# Mutating a minibinder against a CENP-V/GFA domain-containing protein

The target is a CENP-V/GFA domain-containing protein.

Target sequence: MVPEGETVEGGCLCGAIRYKLTGPTLYCTQCCCIDCQKATGTGHTTIIGIHRDQLDVAGSPKIYTTHGDTGGRVNRHFCGECGGRLYTSGDLPGPIVMVQAGSLDDPNVVTPSTVIYTKDATQWDRFDPALPAFPAMGKRSPEAQAALDEIKRRPVTTAVM

Starting binder sequence: STEKLYIDILDFMINELKKYDSEAAKILIEKAESTKKNFKESRVLLLDAMNDFFQFIEAVHNQ

All structures and binding effects described here are computed, not measured.

## 1. L47P and F56R

Both mutations fall in the binder's third helix, where L47 rests against target L26 and Y27, and F56 against target I151. Predicted binding is far weaker than for the starting design, which remains the running best. The variant has no reliable placement on the target. Proline may disrupt the helix, and arginine may suit a nonpolar contact poorly, but their effects cannot be separated.

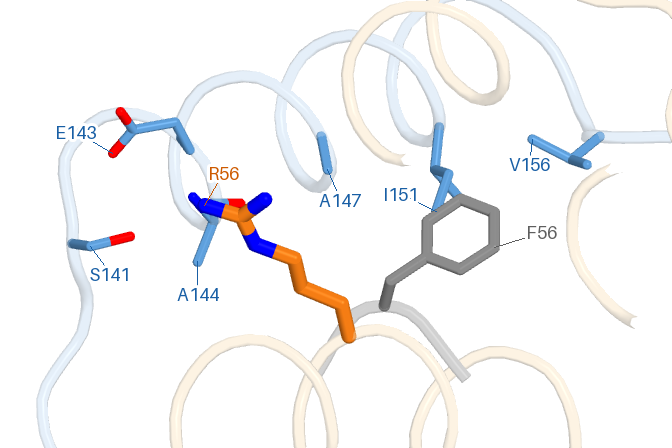
F56R near target A147, I151 and V156, with the old side chain gray, the new one orange and target residues blue. The close-ups each come from a single predicted structure, whose polar contacts are dashed; only those that persist from model to model count as bonds in the text.

## 2. F12I

F12, in the binder's first helix, lies across target L92, P93, G94 and P95. With isoleucine in its place, predicted affinity falls sharply, and the mutation is dropped. No dependable bound arrangement emerges. A short, branched side chain probably cannot cover this patch as a broad aromatic ring does.

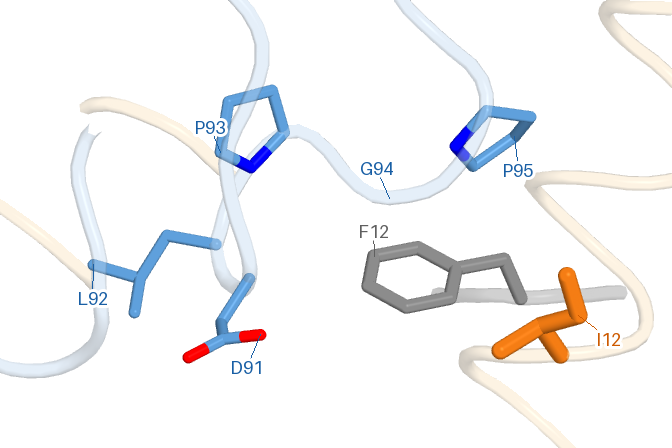
F12I beside target L92, P93, G94 and P95.

## 3. E58Q

Binder E58, in the third helix, touches target T70 and hydrogen-bonds to target Y117. Modelled binding after E58Q moves neither up nor down, so the running best stands. Glutamine trades those contacts for one with target M137, suggesting that neither the charge nor the hydrogen bond is essential.

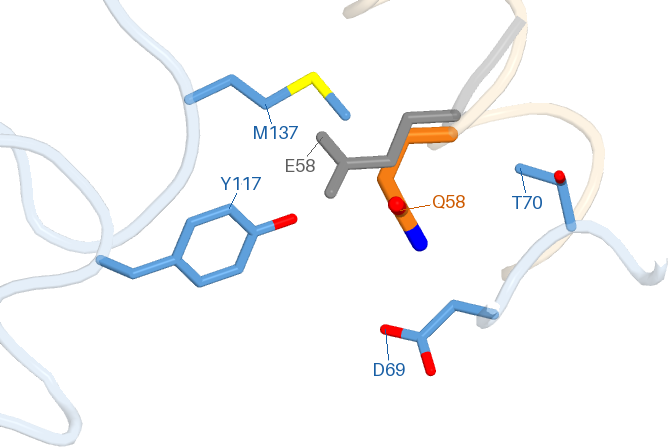
E58Q with target T70, Y117 and M137.

## 4. I57M

I57, in the binder's third helix, sits against target L92. The I57M mutation enhances predicted affinity, and this design becomes the running best. Methionine keeps the contact, while binder F53 now also reaches L92 and binder I27 and L28 meet target E143. The flexible, unbranched side chain may let its neighbors settle more closely against the target.

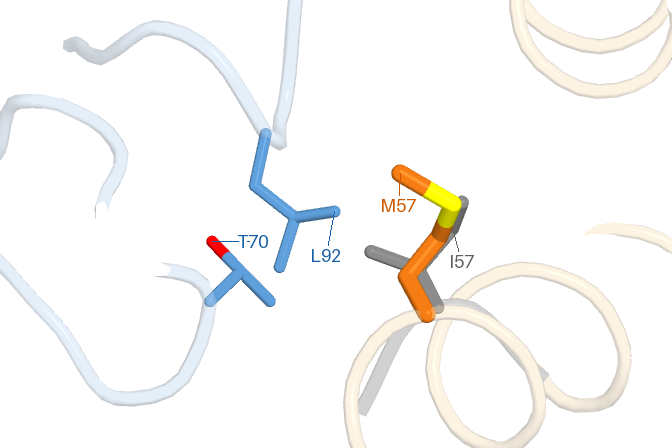
I57M beside target T70 and L92.

## 5. Y6R and F56R

Binder Y6, in the first helix, contacts target L26, and binder F56 contacts target I151. With both changed to arginine, computed binding is much weaker than that of the running best, and neither is kept. The binder cannot be placed with confidence. Charged groups facing nonpolar partners are a plausible cause, although neither mutation is tested alone.

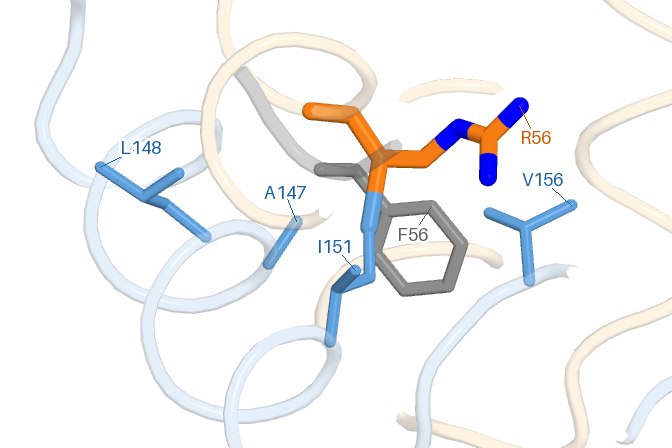
F56R among target A147, L148, I151 and V156.

## 6. Q55H

From the binder's third helix, Q55 touches target M137 and R140, and hydrogen-bonds to R140 and the target backbone at G138 and K139. Predicted binding for Q55H seems level with the running best, which is retained. Histidine keeps the packing and the bond to G138, apparently enough to stand in for glutamine.

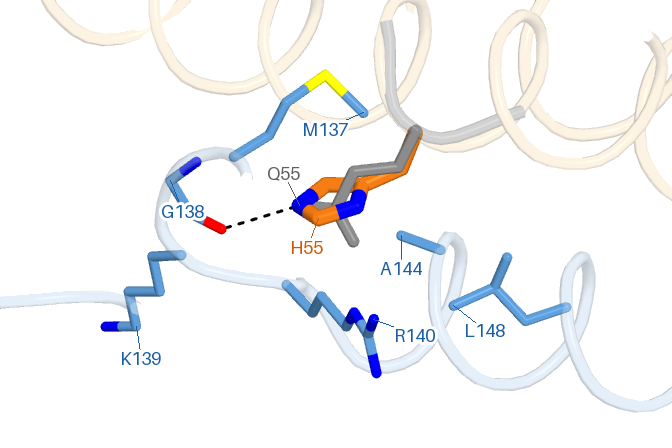
Q55H with target M137, G138, K139 and R140.

## 7. T2S and L47Y

T2, at the start of the binder's first helix, hydrogen-bonds to target E4 and touches target P24, while binder L47 meets target L26 and Y27. Predicted affinity holds steady under the two mutations, and they are not carried forward. Serine preserves both of threonine's contacts, so the methyl group looks dispensable. Tyrosine touches only Y27, where ring-to-ring contact may make up for losing L26.

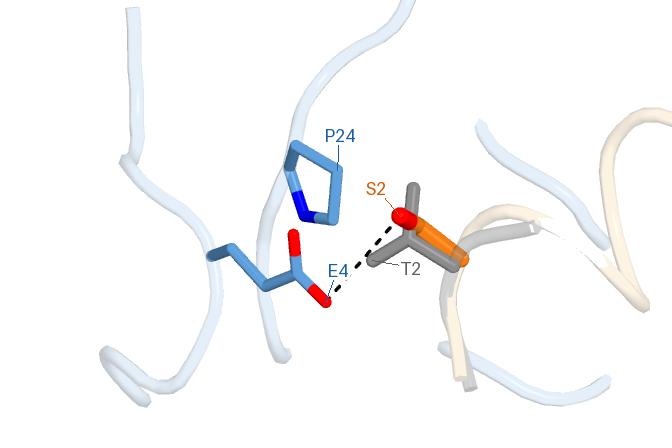
T2S beside target E4 and P24.

## 8. F54W and Q55H

In the binder's third helix, F54 lies against target L92, P93 and M137, and Q55 bonds to the target loop from G138 to R140. Modelled binding shows no clear movement after the two mutations, leaving the running best in place. Tryptophan exchanges P93 for target Y27, while histidine keeps both backbone bonds and reaches target L148. There appears to be room for a larger ring, with no evident reward.

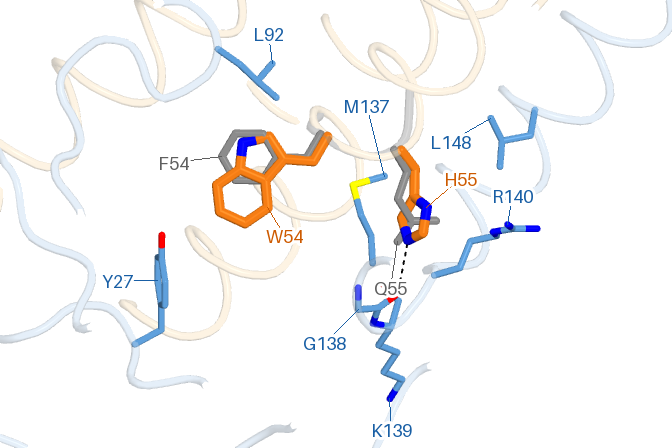
F54W and Q55H with target Y27, L92, M137, R140 and L148.

## 9. L5R and E23P

Binder L5, in the first helix, touches target H51 and Q54, and the backbone of binder E23 hydrogen-bonds to target E150. The pair of mutations is neutral for predicted affinity and is not adopted. Arginine keeps leucine's partners, and proline rests against E150 without the bond. Position 23 begins the second helix, a place where proline is often tolerated.

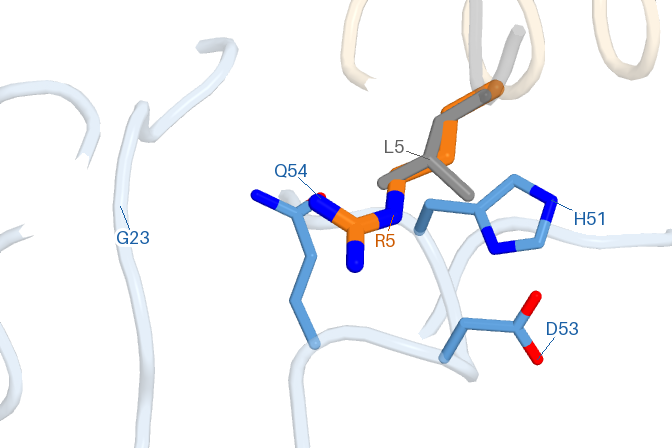
L5R near target H51, D53 and Q54.

## 10. L28Y and R43W

L28, in the binder's second helix, touches target E143. R43, in its third, contacts target M1 and L26 and hydrogen-bonds to the L26 backbone. Computed binding of the double variant is weaker than that of the running best, so it is discarded.

Tyrosine moves to target A144 and A147, bonding to the A144 backbone, and tryptophan keeps arginine's packing without its hydrogen bond. Binder E23 and A24 lose their backbone bonds to target E150, but that also happens in neutral designs. Bulk at position 28 may disturb the second helix, though either mutation could be responsible.

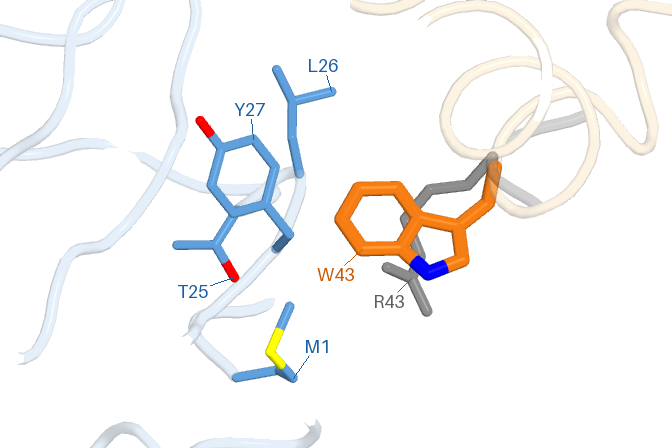
R43W with target M1, T25, L26 and Y27.

## 11. R43L and H61F

Both binder residues hydrogen-bond to target backbone: R43 at L26, and H61, late in the third helix, at D69 and T70. Predicted binding with leucine and phenylalanine seems level with the running best, which stays. The bonds disappear, but leucine still touches L26, phenylalanine meets target T70 and L92, and binder N51 gains a bond to the backbone of target K139. The new contacts may offset the lost ones.

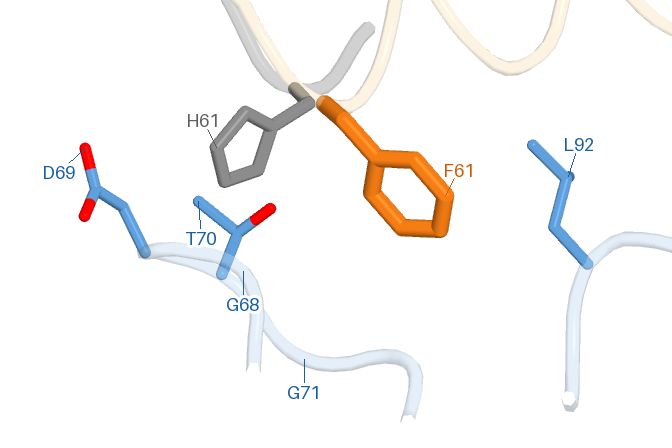
H61F near target D69, T70, G71 and L92.

## 12. L5Y and H61N

Binder L5 lies against target H51 and Q54, and binder H61 against target D69 and T70. When both are mutated, expected affinity holds steady, and the running best is unchanged. Tyrosine additionally reaches target D53. Asparagine keeps histidine's packing and its bond to the D69 backbone, so it probably fills much the same role.

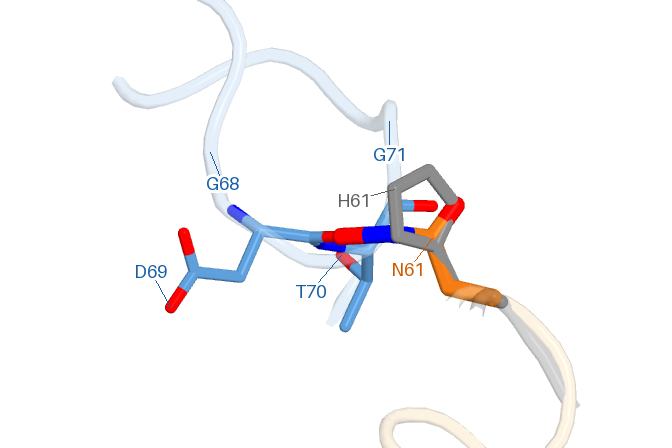
H61N beside target G68, D69, T70 and G71.

## 13. L28K and H61S

Binder L28 touches target E143, and binder H61 bonds to the target backbone at D69 and T70. Modelled binding after these mutations moves steeply downward, and both are dropped.

Lysine finds no lasting partner, despite the negative charge of E143, while serine still bonds to D69 and touches T70. Farther away, binder K19 and D21 lose their backbone pairing with target A159 and T157. Losing leucine may unsettle the second helix and the loop before it, but serine's share is unknown.

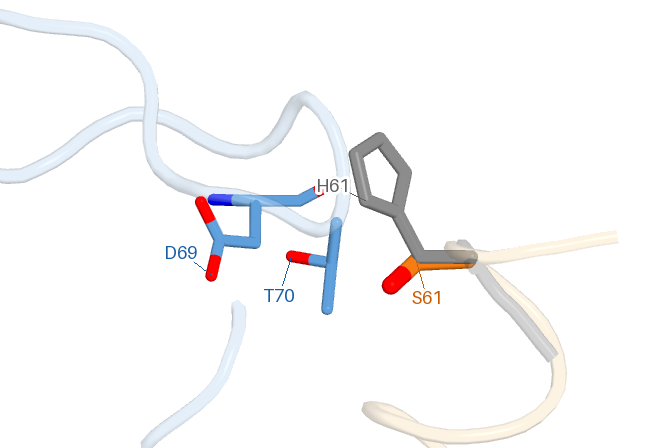
H61S with target D69 and T70.

## 14. L5R

Binder L5, which touches target H51 and Q54, now changes alone. The mutation is neutral for predicted affinity and is not kept. Arginine retains both contacts and adds a salt bridge to target D53. The cost of drawing charged groups out of water may cancel the attraction.

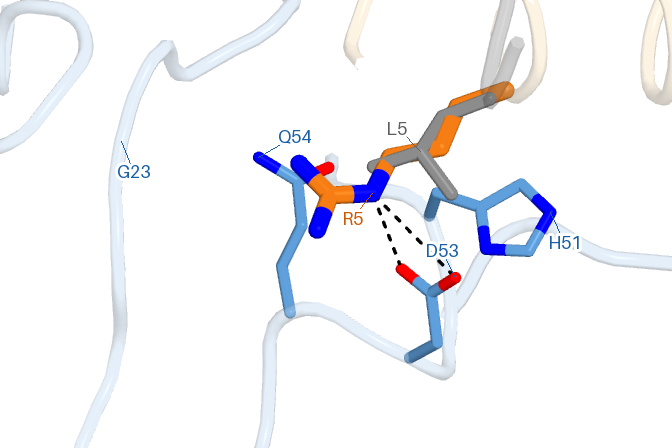
L5R with target H51, D53 and Q54.

## 15. F53Y

F53, in the binder's third helix, leans on target L92. Computed binding of the tyrosine variant is on par with that of the running best, which stands. A hydrogen bond to the L92 backbone replaces the packing contact, apparently an even trade.

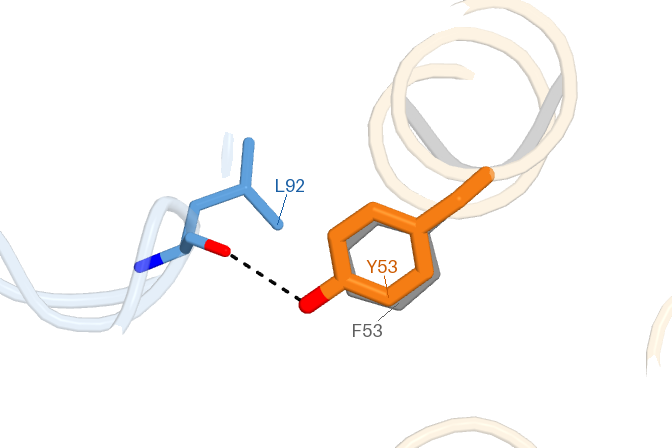
F53Y beside target L92.

## 16. A24E and M57I

A24, in the binder's second helix, touches target A147 and E150 and bonds to E150 through its backbone. Binder M57 contacts target L92. Predicted binding for this variant is far lower than for the running best, and it is set aside.

The binder shifts, glutamate makes no stable contact, and the backbone pairing with target T157 and A159 is lost. Isoleucine still touches L92 but undoes an earlier gain. Glutamate may add to the cost by bringing bulk and negative charge near E150.

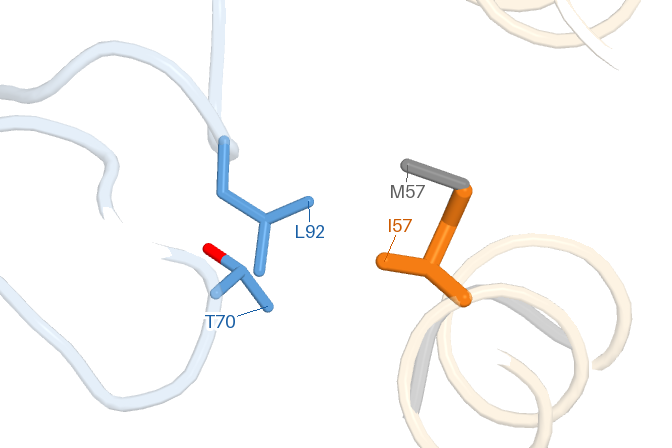
M57I near target T70 and L92.

## 17. K31N and H61Y

K31, in the binder's second helix, forms a salt bridge with target E143 and a hydrogen bond with target S141. Binder H61 bonds to the target backbone at D69 and T70. With both mutated, predicted affinity rises, making this design the running best.

Asparagine only grazes E143, and tyrosine lies against target T70 and G71 without histidine's bonds. Binder N51 gains a bond to the backbone of target K139, and binder Q55 reaches target A144. The broad ring may fit this loop well, but the gain can be credited only to the pair.

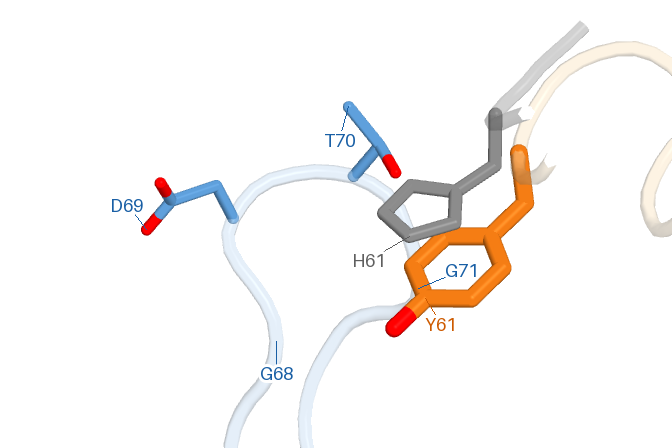
H61Y with target G68, D69, T70 and G71.

## 18. N38D and E58Y

N38 sits in a binder loop with no persistent target contact, while binder E58 bonds to target Y117 and touches target M137. The two mutations greatly reduce predicted affinity and are discarded.

Aspartate also lacks a partner, and tyrosine merely brushes target C31 and I116. The binder shifts, separating its F12 from target L92 and losing the backbone pairing with target T157 and A159. Since glutamine is tolerated at position 58, tyrosine's bulk is a likelier cause than the lost charge, though N38D may contribute.

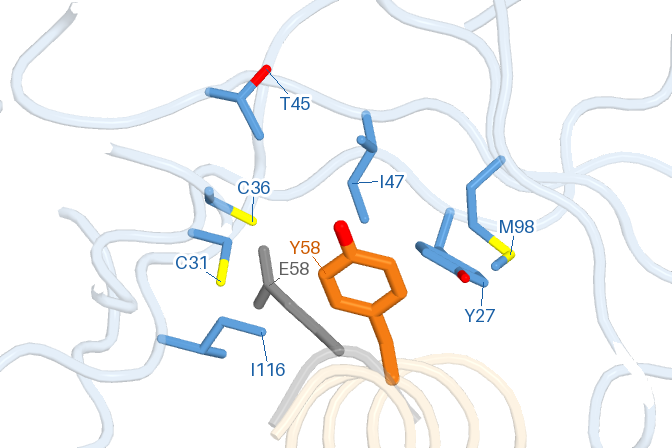
E58Y with target Y27, C31, M98 and I116.

## 19. L5R and Y61K

Binder L5 touches target H51 and Q54, and binder Y61 covers target T70 and G71. Computed binding of this variant is much weaker than that of the running best, and it is rejected. Arginine keeps both partners, while lysine keeps only T70. The earlier neutrality of L5R points toward Y61K, but the small change in contacts does not explain so large a loss.

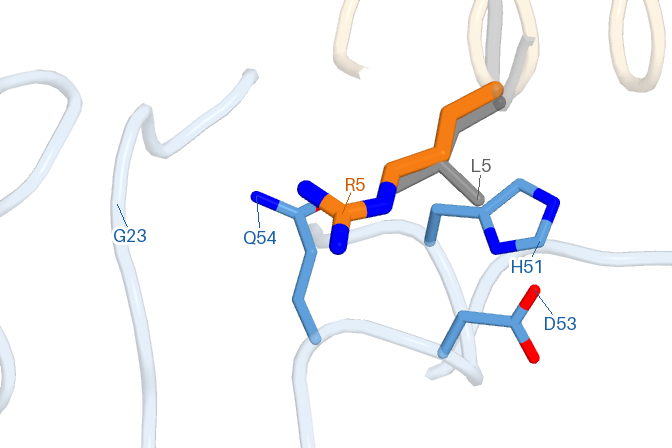
L5R beside target H51, D53 and Q54.

## The final design and what the target favors

The best design overall is design 17, which carries K31N, I57M and H61Y. Its interface is modelled with confidence, and its predicted binding is far stronger than that of the starting design.

Final binder sequence: STEKLYIDILDFMINELKKYDSEAAKILIENAESTKKNFKESRVLLLDAMNDFFQFMEAVYNQ

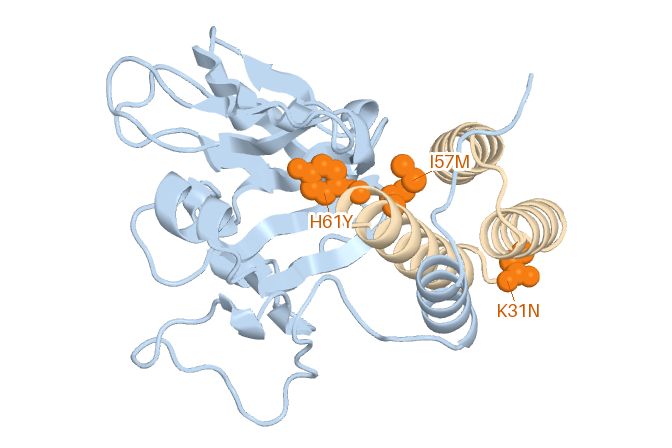
The final complex, with the target pale blue, the binder pale orange and the side chains changed by K31N, I57M and H61Y as orange spheres.

The predictions favor nonpolar cover for the target stretch from L92 to P95: an aromatic ring at binder position 12, methionine over isoleucine at 57, and rings at 53 and 54. They also favor tyrosine at binder position 61, against target T70 and G71, together with asparagine at 31.

Around this center, the favored design lays binder Y6, L47 and M50 on the patch formed by target L26 and Y27, and keeps a hydrogen-bonding side chain at binder position 55 for the target loop at G138 to R140. It also pairs the backbone of binder K19 and D21 with target A159 and T157, a link missing from several of the poorest designs. Alanine at binder position 24, leucine at 28, phenylalanine at 56 and glutamate or glutamine at 58 look worth keeping. Positions 2, 5 and 23 accept the changes tried, but even an added salt bridge from position 5 brings no predicted gain.

The predictions argue most directly against F12I. With less certainty, because these mutations come in pairs, they disfavor proline at binder position 47, charged side chains at 6, 24, 28, 56 and 61, and tyrosine at 28 or 58.